# Mutating a minibinder against the MGS-like domain of carbamoyl phosphate synthase

The target was the MGS-like domain of the carbamoyl phosphate synthase large chain from Oenococcus oeni.

Target sequence: FKVHEHGNVLFTIADRDKKEALALAKRFDELGYVLWATAGTSSFLHENHLPVRQLGKISEDQLNPVTAMRQGKLQIVINRLKTDEPLESDGRAIRAAAIENGVPLFTSLDTVAAFLQVLESRSFNVSAINKGDKS

Starting binder: DEEEEEDEDEEEEMRREALRVIRRVIKSGGIDDEDVFELMILLLVAADNEDVEEYREAKEIVMKILQQ

The predicted pose of the binder on its target:
Amino acid sequence: FKVHEHGNVLFTIADRDKKEALALAKRFDELGYVLWATAGTSSFLHENHLPVRQLGKISEDQLNPVTAMRQGKLQIVINRLKTDEPLESDGRAIRAAAIENGVPLFTSLDTVAAFLQVLESRSFNVSAINKGDKS
Amino acid sequence: DEEEEEDEDEEEEMRREALRVIRRVIKSGGIDDEDVFELMILLLVAADNEDVEEYREAKEIVMKILQQ
Repeated sequence: FKVHEHGNVLFTIADRDKKEALALAKRFDELGYVLWATAGTSSFLHENHLPVRQLGKISEDQLNPVTAMRQGKLQIVINRLKTDEPLESDGRAIRAAAIENGVPLFTSLDTVAAFLQVLESRSFNVSAINKGDKS
Repeated sequence: DEEEEEDEDEEEEMRREALRVIRRVIKSGGIDDEDVFELMILLLVAADNEDVEEYREAKEIVMKILQQ
């Protein structure tokens, strides 16, 4: 579940932000991350030709964002709330689980973009290492 | 440290500063270090969550690393 050469990143993005999040998700995919998403976000990313795995609803499904974090399956969570959506939804449970399990959680896409700049800098170095380190 | 105005500008400035620190670390080549990478995540998460104390602690460590 730790980053071997790939990480698992969860996207849970409000509809109005999905297009901006798509550009970010593409960058994660190019870095070799495995994309996970909740239903609406998963459908959107899939329709835009990104390989994405779907996680279920916290109250309904055994494999959901909370249980995935408890199992160590997620390394990064990107949870972008709607402007007028309170923390009464799955978003609050996701944030609590991220804290409890030490999973980095981002709620601002600007912060995610900066984080991707960090990852992309590492990716250039990881690519150089990977040319001789395929075990 | 910073002003005691208690408005949103301080927290917004913290996020902007985090982005600037990230760019500095990238330019310096320090991002290759796994510990620096984890510190960048912590810094960004703290800034995103408006956790001033955690942000300040992470930034202090990063700045020490940048002096190398």

All structures and binding outcomes described here were computed, not measured.

## Candidate 1: I31A

The binder mutation I31A was predicted to be damaging, so the starting design remained the template for the next candidate. I31, in the loop between the first two helices, had rested against target V118, S121 and R122. With alanine, the binder could not be placed reliably. Losing hydrophobic surface may have mattered in this background, but there were no dependable new contacts to check that against.

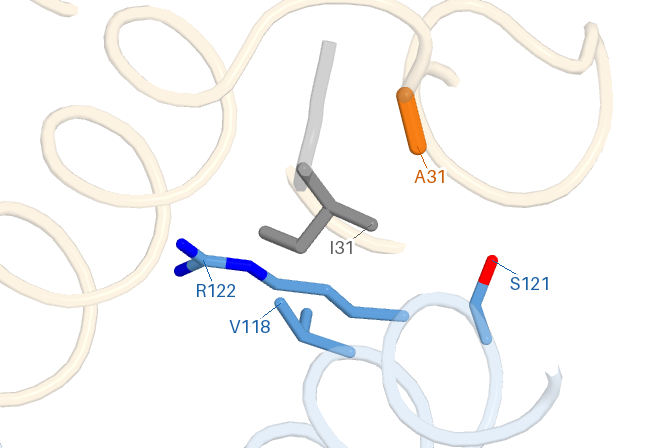
Binder mutation I31A, with the old side chain in gray, the new one in orange and target V118, S121 and R122 in blue. In every panel, a dashed line is a polar contact in that particular model; the text follows the consensus of the predictions, so the two can differ.

## Candidate 2: L44F/V45A

L44F/V45A, in helix 2, gave a much poorer predicted binder. L44 had lain against target F106, T111, A114 and F115, and binder V45 against target P104 and F106. No trustworthy complex emerged. The phenylalanine may have crowded this largely hydrophobic patch, or the alanine may have left it uncovered.

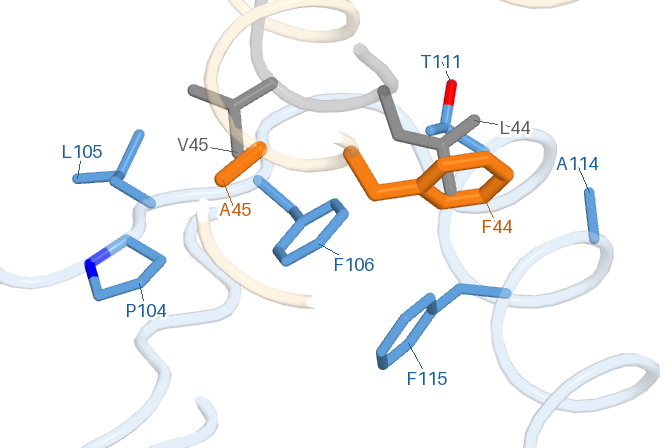
L44F/V45A with target P104, L105, F106, T111, A114 and F115.

## Candidate 3: V45I/V62L

V45I/V62L was predicted to be advantageous and became the template. In helix 2, I45 met target P104 and F106 as valine had, perhaps filling the space better with its extra carbon. Position 62, in helix 3, had no persistent target contact with either side chain. Elsewhere, binder L19 gained target D110, while binder I31 lost target V118. Neither mutation was tested alone, so the credit belonged to the pair.

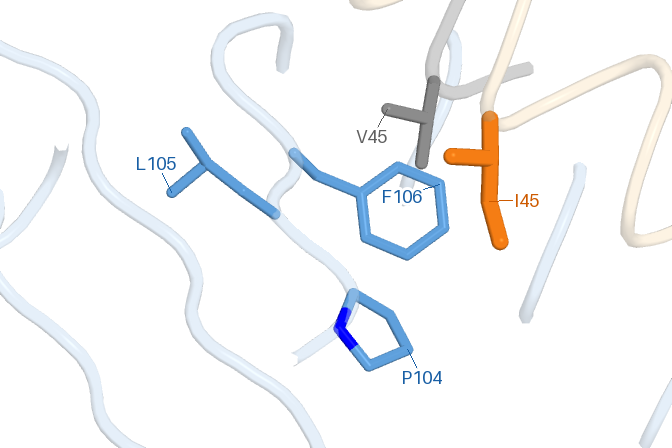
V45I with target P104, L105 and F106.

## Candidate 4: L44I/N49H

The helix 2 pair L44I/N49H was predicted to be tolerated, without a gain, and was not kept. I44 retained leucine's contacts with target A114 and F115 and added F106 and T111. Binder H49 hydrogen-bonded to the backbone of target L105, just as asparagine had, while binder L19 lost target D110. Each replacement apparently could do its predecessor's job.

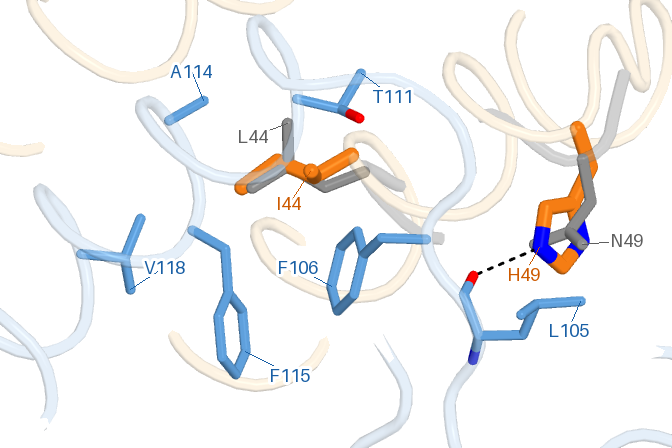
L44I/N49H with target L105, F106, T111, A114, F115 and V118.

## Candidate 5: I31Y/D48T

Combining I31Y/D48T was predicted to be severely damaging. Loop residue I31 had leaned on target R122 and hydrogen-bonded to it through its own backbone. Binder D48, in helix 2, had nestled against target F106, T107 and T111, bonding to the backbone of T107 and S108 and the side chains of T107 and T111. Threonine lacks the carboxylate that suits such a cluster of donors. That was a plausible cause, but the complex was too uncertain to interpret, and the bulky tyrosine could also have contributed.

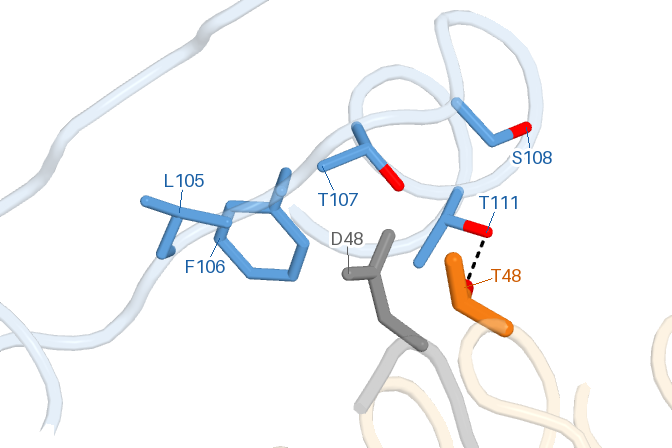
D48T with target L105, F106, T107, S108 and T111.

## Candidate 6: L19I

L19I, in helix 1, made a better predicted binder and was carried forward. Isoleucine touched the same target residues as leucine, D110 and A114, and binder F37 lost a contact with target V3. The contacts did not explain the gain, though branching closer to the backbone may have given a closer fit to the target helix.

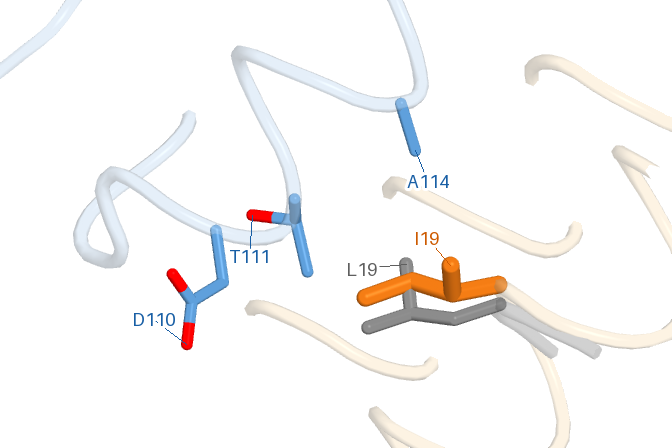
L19I with target D110, T111 and A114.

## Candidate 7: I31A/E38Q

I31A/E38Q was predicted to be advantageous, and both mutations entered the template. A31 gave up the packing of isoleucine against target V118 and R122 but kept the hydrogen bond from its own backbone to R122. In helix 2, Q38 grazed target F1, whereas glutamate had no lasting partner. Binder I22 also loosened its contact with target V118.

Since I31A alone had been unfavorable in the starting design, its effect seemed to depend on context. Either E38Q or the mutations already adopted could have made the difference.

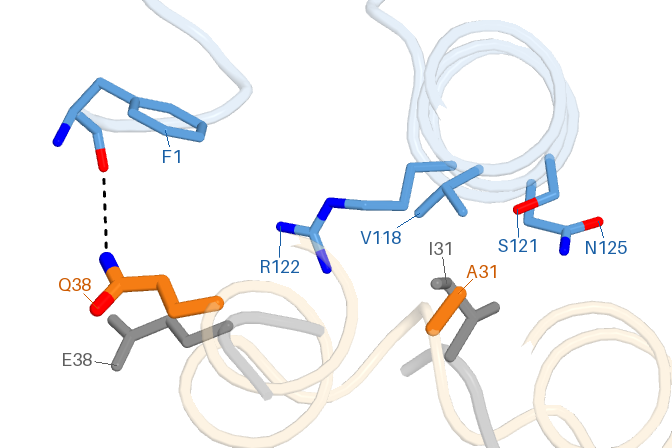
I31A/E38Q with target F1, V118, S121, R122 and N125.

## Candidate 8: E54K

The charge reversal E54K was predicted to be neutral and was not adopted. Neither side chain at this helix 3 position engaged the target consistently, which probably explained the indifference to charge. A new contact between binder L42 and target F1 brought no evident benefit.

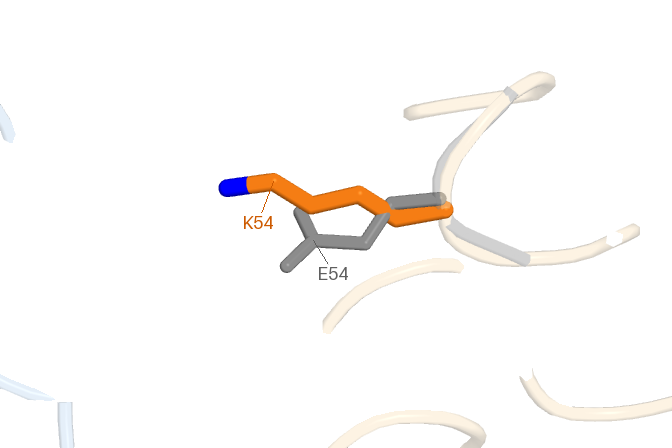
E54K, with no target residue near enough to draw.

## Candidate 9: E3Q/V36I

With E3Q/V36I, predicted binding was about the same, and the template stood. Position 3 lay in the binder's N-terminal loop and position 36 in helix 2. Neither held a target contact before or after these conservative changes.

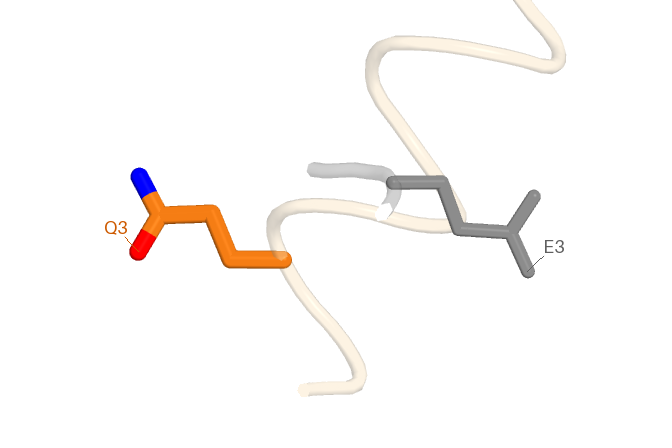
E3Q, with the old binder superimposed on the new pose and no target residue in drawing range.

## Candidate 10: F37I/D48G

F37I/D48G produced a far poorer predicted binder. Binder F37 had covered target V118, L119 and R122, while further along helix 2, D48 had supplied the hydrogen bonds to target T107, S108 and T111. The candidate had no reliable binding mode. Glycine removes the carboxylate and tends to destabilize helices, and isoleucine offers less surface than an aromatic ring, so both could have contributed.

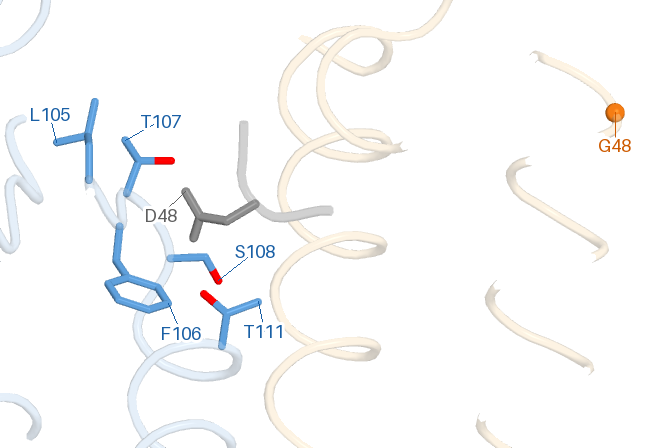
D48G, with the variant superimposed on the earlier design's pose beside target L105, F106, T107, S108 and T111.

## Candidate 11: I22F/I41L

The prediction for I22F/I41L was strongly damaging. I22, in helix 1, had only brushed target A114 and V118, while I41, in helix 2, had sat against target F115 and V118. Although both replacements were hydrophobic, the binder could no longer be positioned with confidence. Shape presumably mattered, through the larger ring at 22, the altered branching at 41, or both.

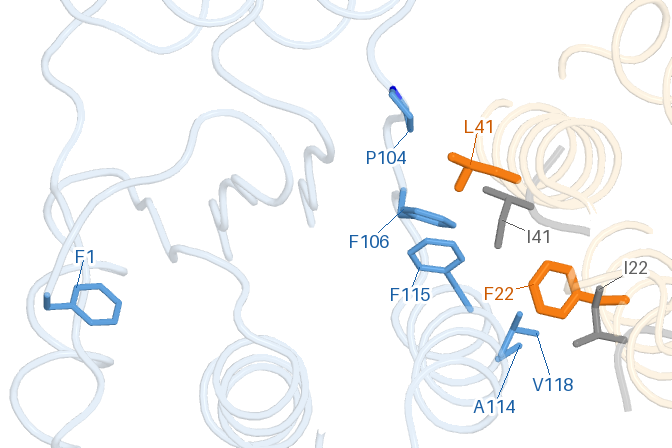
I22F/I41L with target F1, P104, F106, A114, F115 and V118.

## Candidate 12: I22P/D48E

I22P/D48E was a much poorer predicted binder than the template. P22 kept only a faint contact with target V118. Binder E48 preserved aspartate's hydrogen bonds but no longer packed against target T107. Binder R15 lost target T111, which binder L44 picked up, and binder N49 lost its bond to the target L105 backbone. Proline may have distorted helix 1, or the longer glutamate may have displaced its neighbors to reach the same donors.

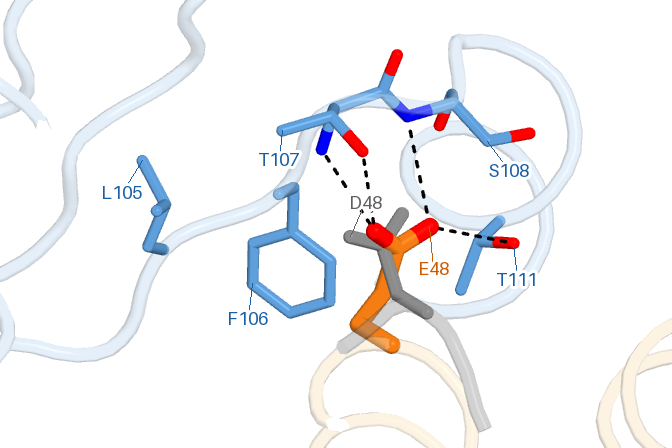
D48E with target L105, F106, T107, S108 and T111.

## Candidate 13: I26N/F37I

I26N/F37I was predicted to be damaging. In helix 1, I26 had spanned target Q117, V118 and S121, and the polar asparagine held none of them. In helix 2, I37 still reached target R122 but lost V118 and L119. Both mutations thus withdrew hydrophobic cover from the same target helix. A contact from binder L42 to target F1 and a backbone hydrogen bond from binder D48 to target T107 appeared, but evidently did not compensate.

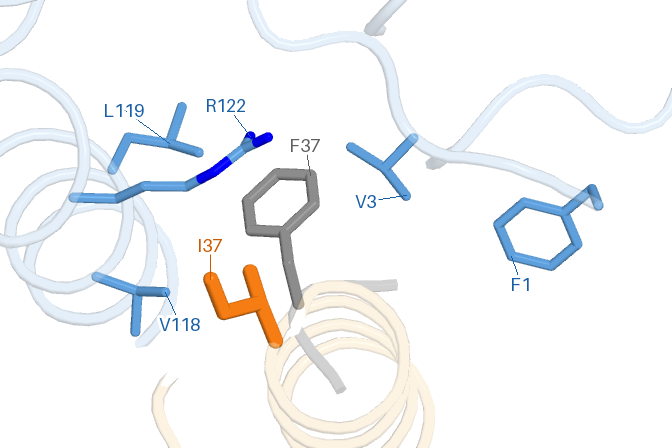
F37I with target F1, V3, V118, L119 and R122.

## Candidate 14: M40L

On its own, M40L in helix 2 was predicted to be highly damaging. Methionine had pressed against target V118, which leucine only skimmed. The loss came even though binder Q38, L42 and L44 gained contacts with target V3, F1 and T111, respectively. The long, flexible methionine probably reached V118 in a way the shorter, branched leucine could not.

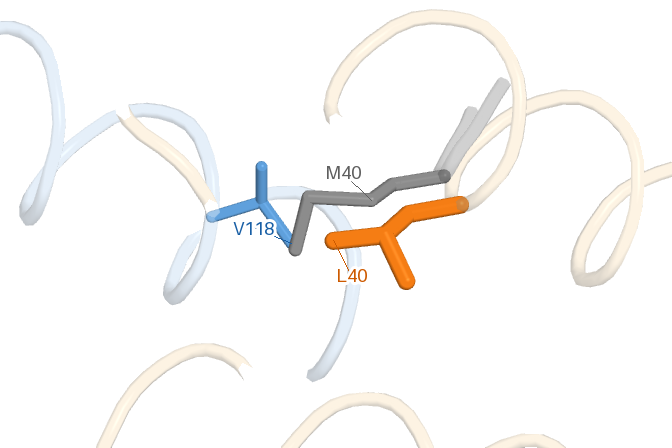
M40L with target V118.

## Candidate 15: K59R

K59R was predicted to be tolerated but offered no advantage, leaving the template unchanged. The exchange preserved a positive charge in helix 3, where neither residue had a stable partner on the target.

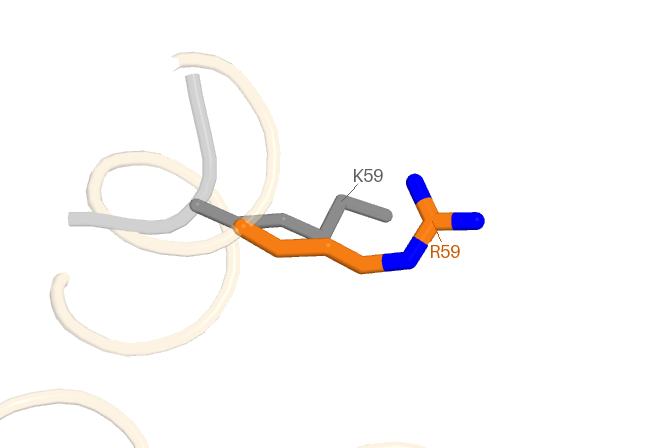
K59R, with no target residue close enough to show.

## Candidate 16: I19S/E34R

A far poorer predicted binder came from I19S/E34R. The small, polar S19 lost isoleucine's contact with target D110 and scarcely reached A114. In helix 2, E34 had formed a salt bridge with target R122, whereas binder R34 found no lasting partner and may have been repelled by the like charge. The bond from binder N49 to the target L105 backbone also disappeared. Either mutation could have driven the decline.

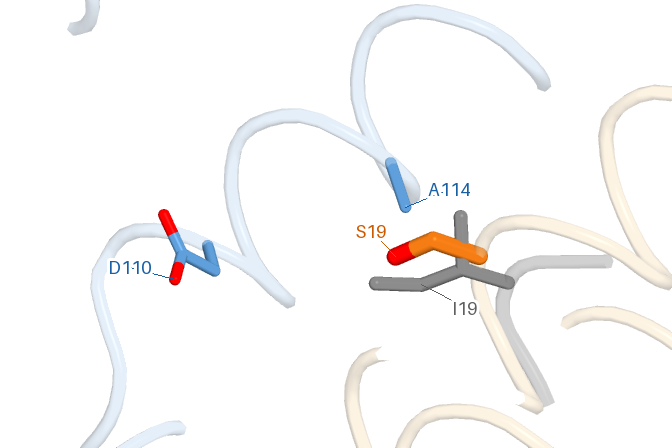
I19S with target D110 and A114.

## Candidate 17: R23Y/E34Q

R23Y/E34Q left predicted binding essentially level and was not retained. In helix 1, Y23 settled against target Q117, which arginine had only grazed. Binder Q34 replaced the salt bridge to target R122 with a hydrogen bond, and binder L42 gained target F1. A neutral partner for that arginine might therefore suffice, unless the tyrosine's added packing masked a cost.

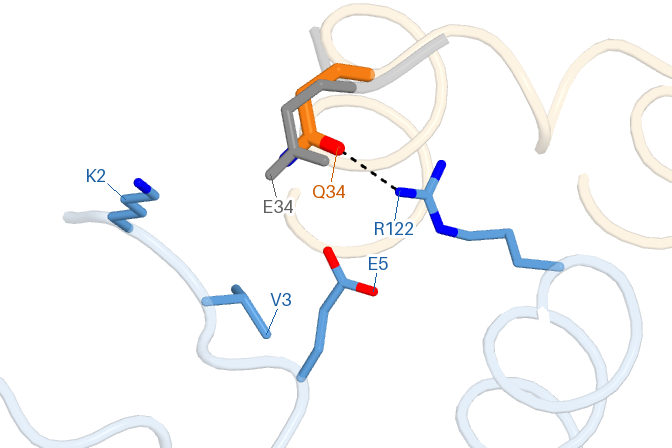
E34Q with target K2, V3, E5 and R122.

## Candidate 18: R23V/D32E

R23V/D32E was predicted to be very damaging. V23, like arginine, made only glancing contact with target Q117. In the binder loop, D32 had lightly touched target R122 and N125; its replacement made a backbone hydrogen bond to the former and packed against the latter. Binder L42, D48 and V52 also gained contacts with target F1, S108 and I99, respectively. These additions did not account for the poor result.

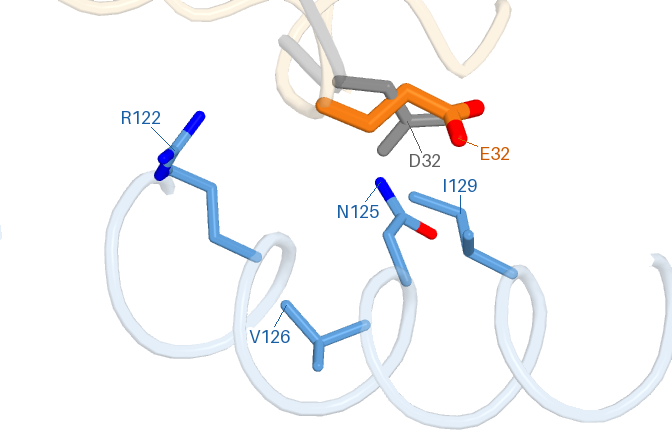
D32E with target R122, N125, V126 and I129.

## The final design

Candidate 7 was the best design overall and a far better predicted binder than the start. It carried L19I/I31A/E38Q/V45I/V62L, and its interface was modelled with confidence.

Final binder: DEEEEEDEDEEEEMRREAIRVIRRVIKSGGADDEDVFQLMILLLIAADNEDVEEYREAKEILMKILQQ

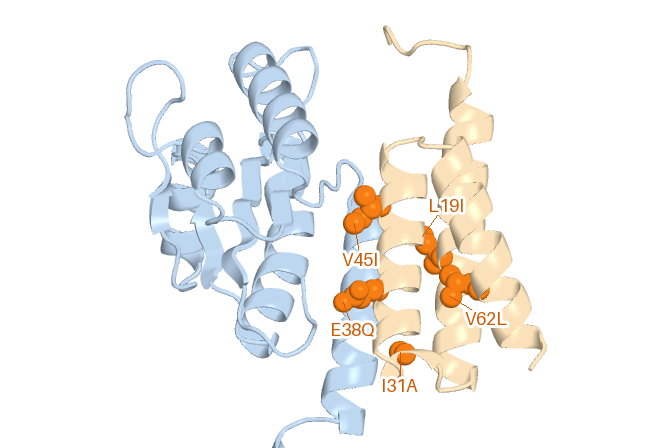
The final complex, with the target in pale blue, the binder in pale orange and side chains that differ from the start as orange spheres.

## What this target wants from a binder

The predictions favored a closely fitted hydrophobic face along the target helix bearing A114, F115, V118 and L119. Binder I19 and I26 supplied it from helix 1, and F37, M40, I41 and L44 from helix 2, with I45 extending it over target P104 and F106. Single mutations gave the clearest preferences: isoleucine over leucine at 19, and methionine over leucine at 40.

Polar contacts flanked this face. At one end, binder D48 bonded to target T107, S108 and T111, and binder N49 to the target L105 backbone, with binder R15 packed nearby. Every candidate that replaced D48 was a far poorer predicted binder, though each carried a second mutation. At the other end, target R122 was met by the binder backbone at 31 and by glutamate, or possibly glutamine, at 34.

Mostly through paired mutations, the predictions argued against small or polar residues at binder positions 19 and 26, a smaller side chain at 37, phenylalanine at 22 or 44, proline in helix 1 and positive charge facing target R122. Changes confined to positions away from the interface made little difference. Overall, the predictions favored preserving side-chain shape and both polar anchors over simply adding contacts.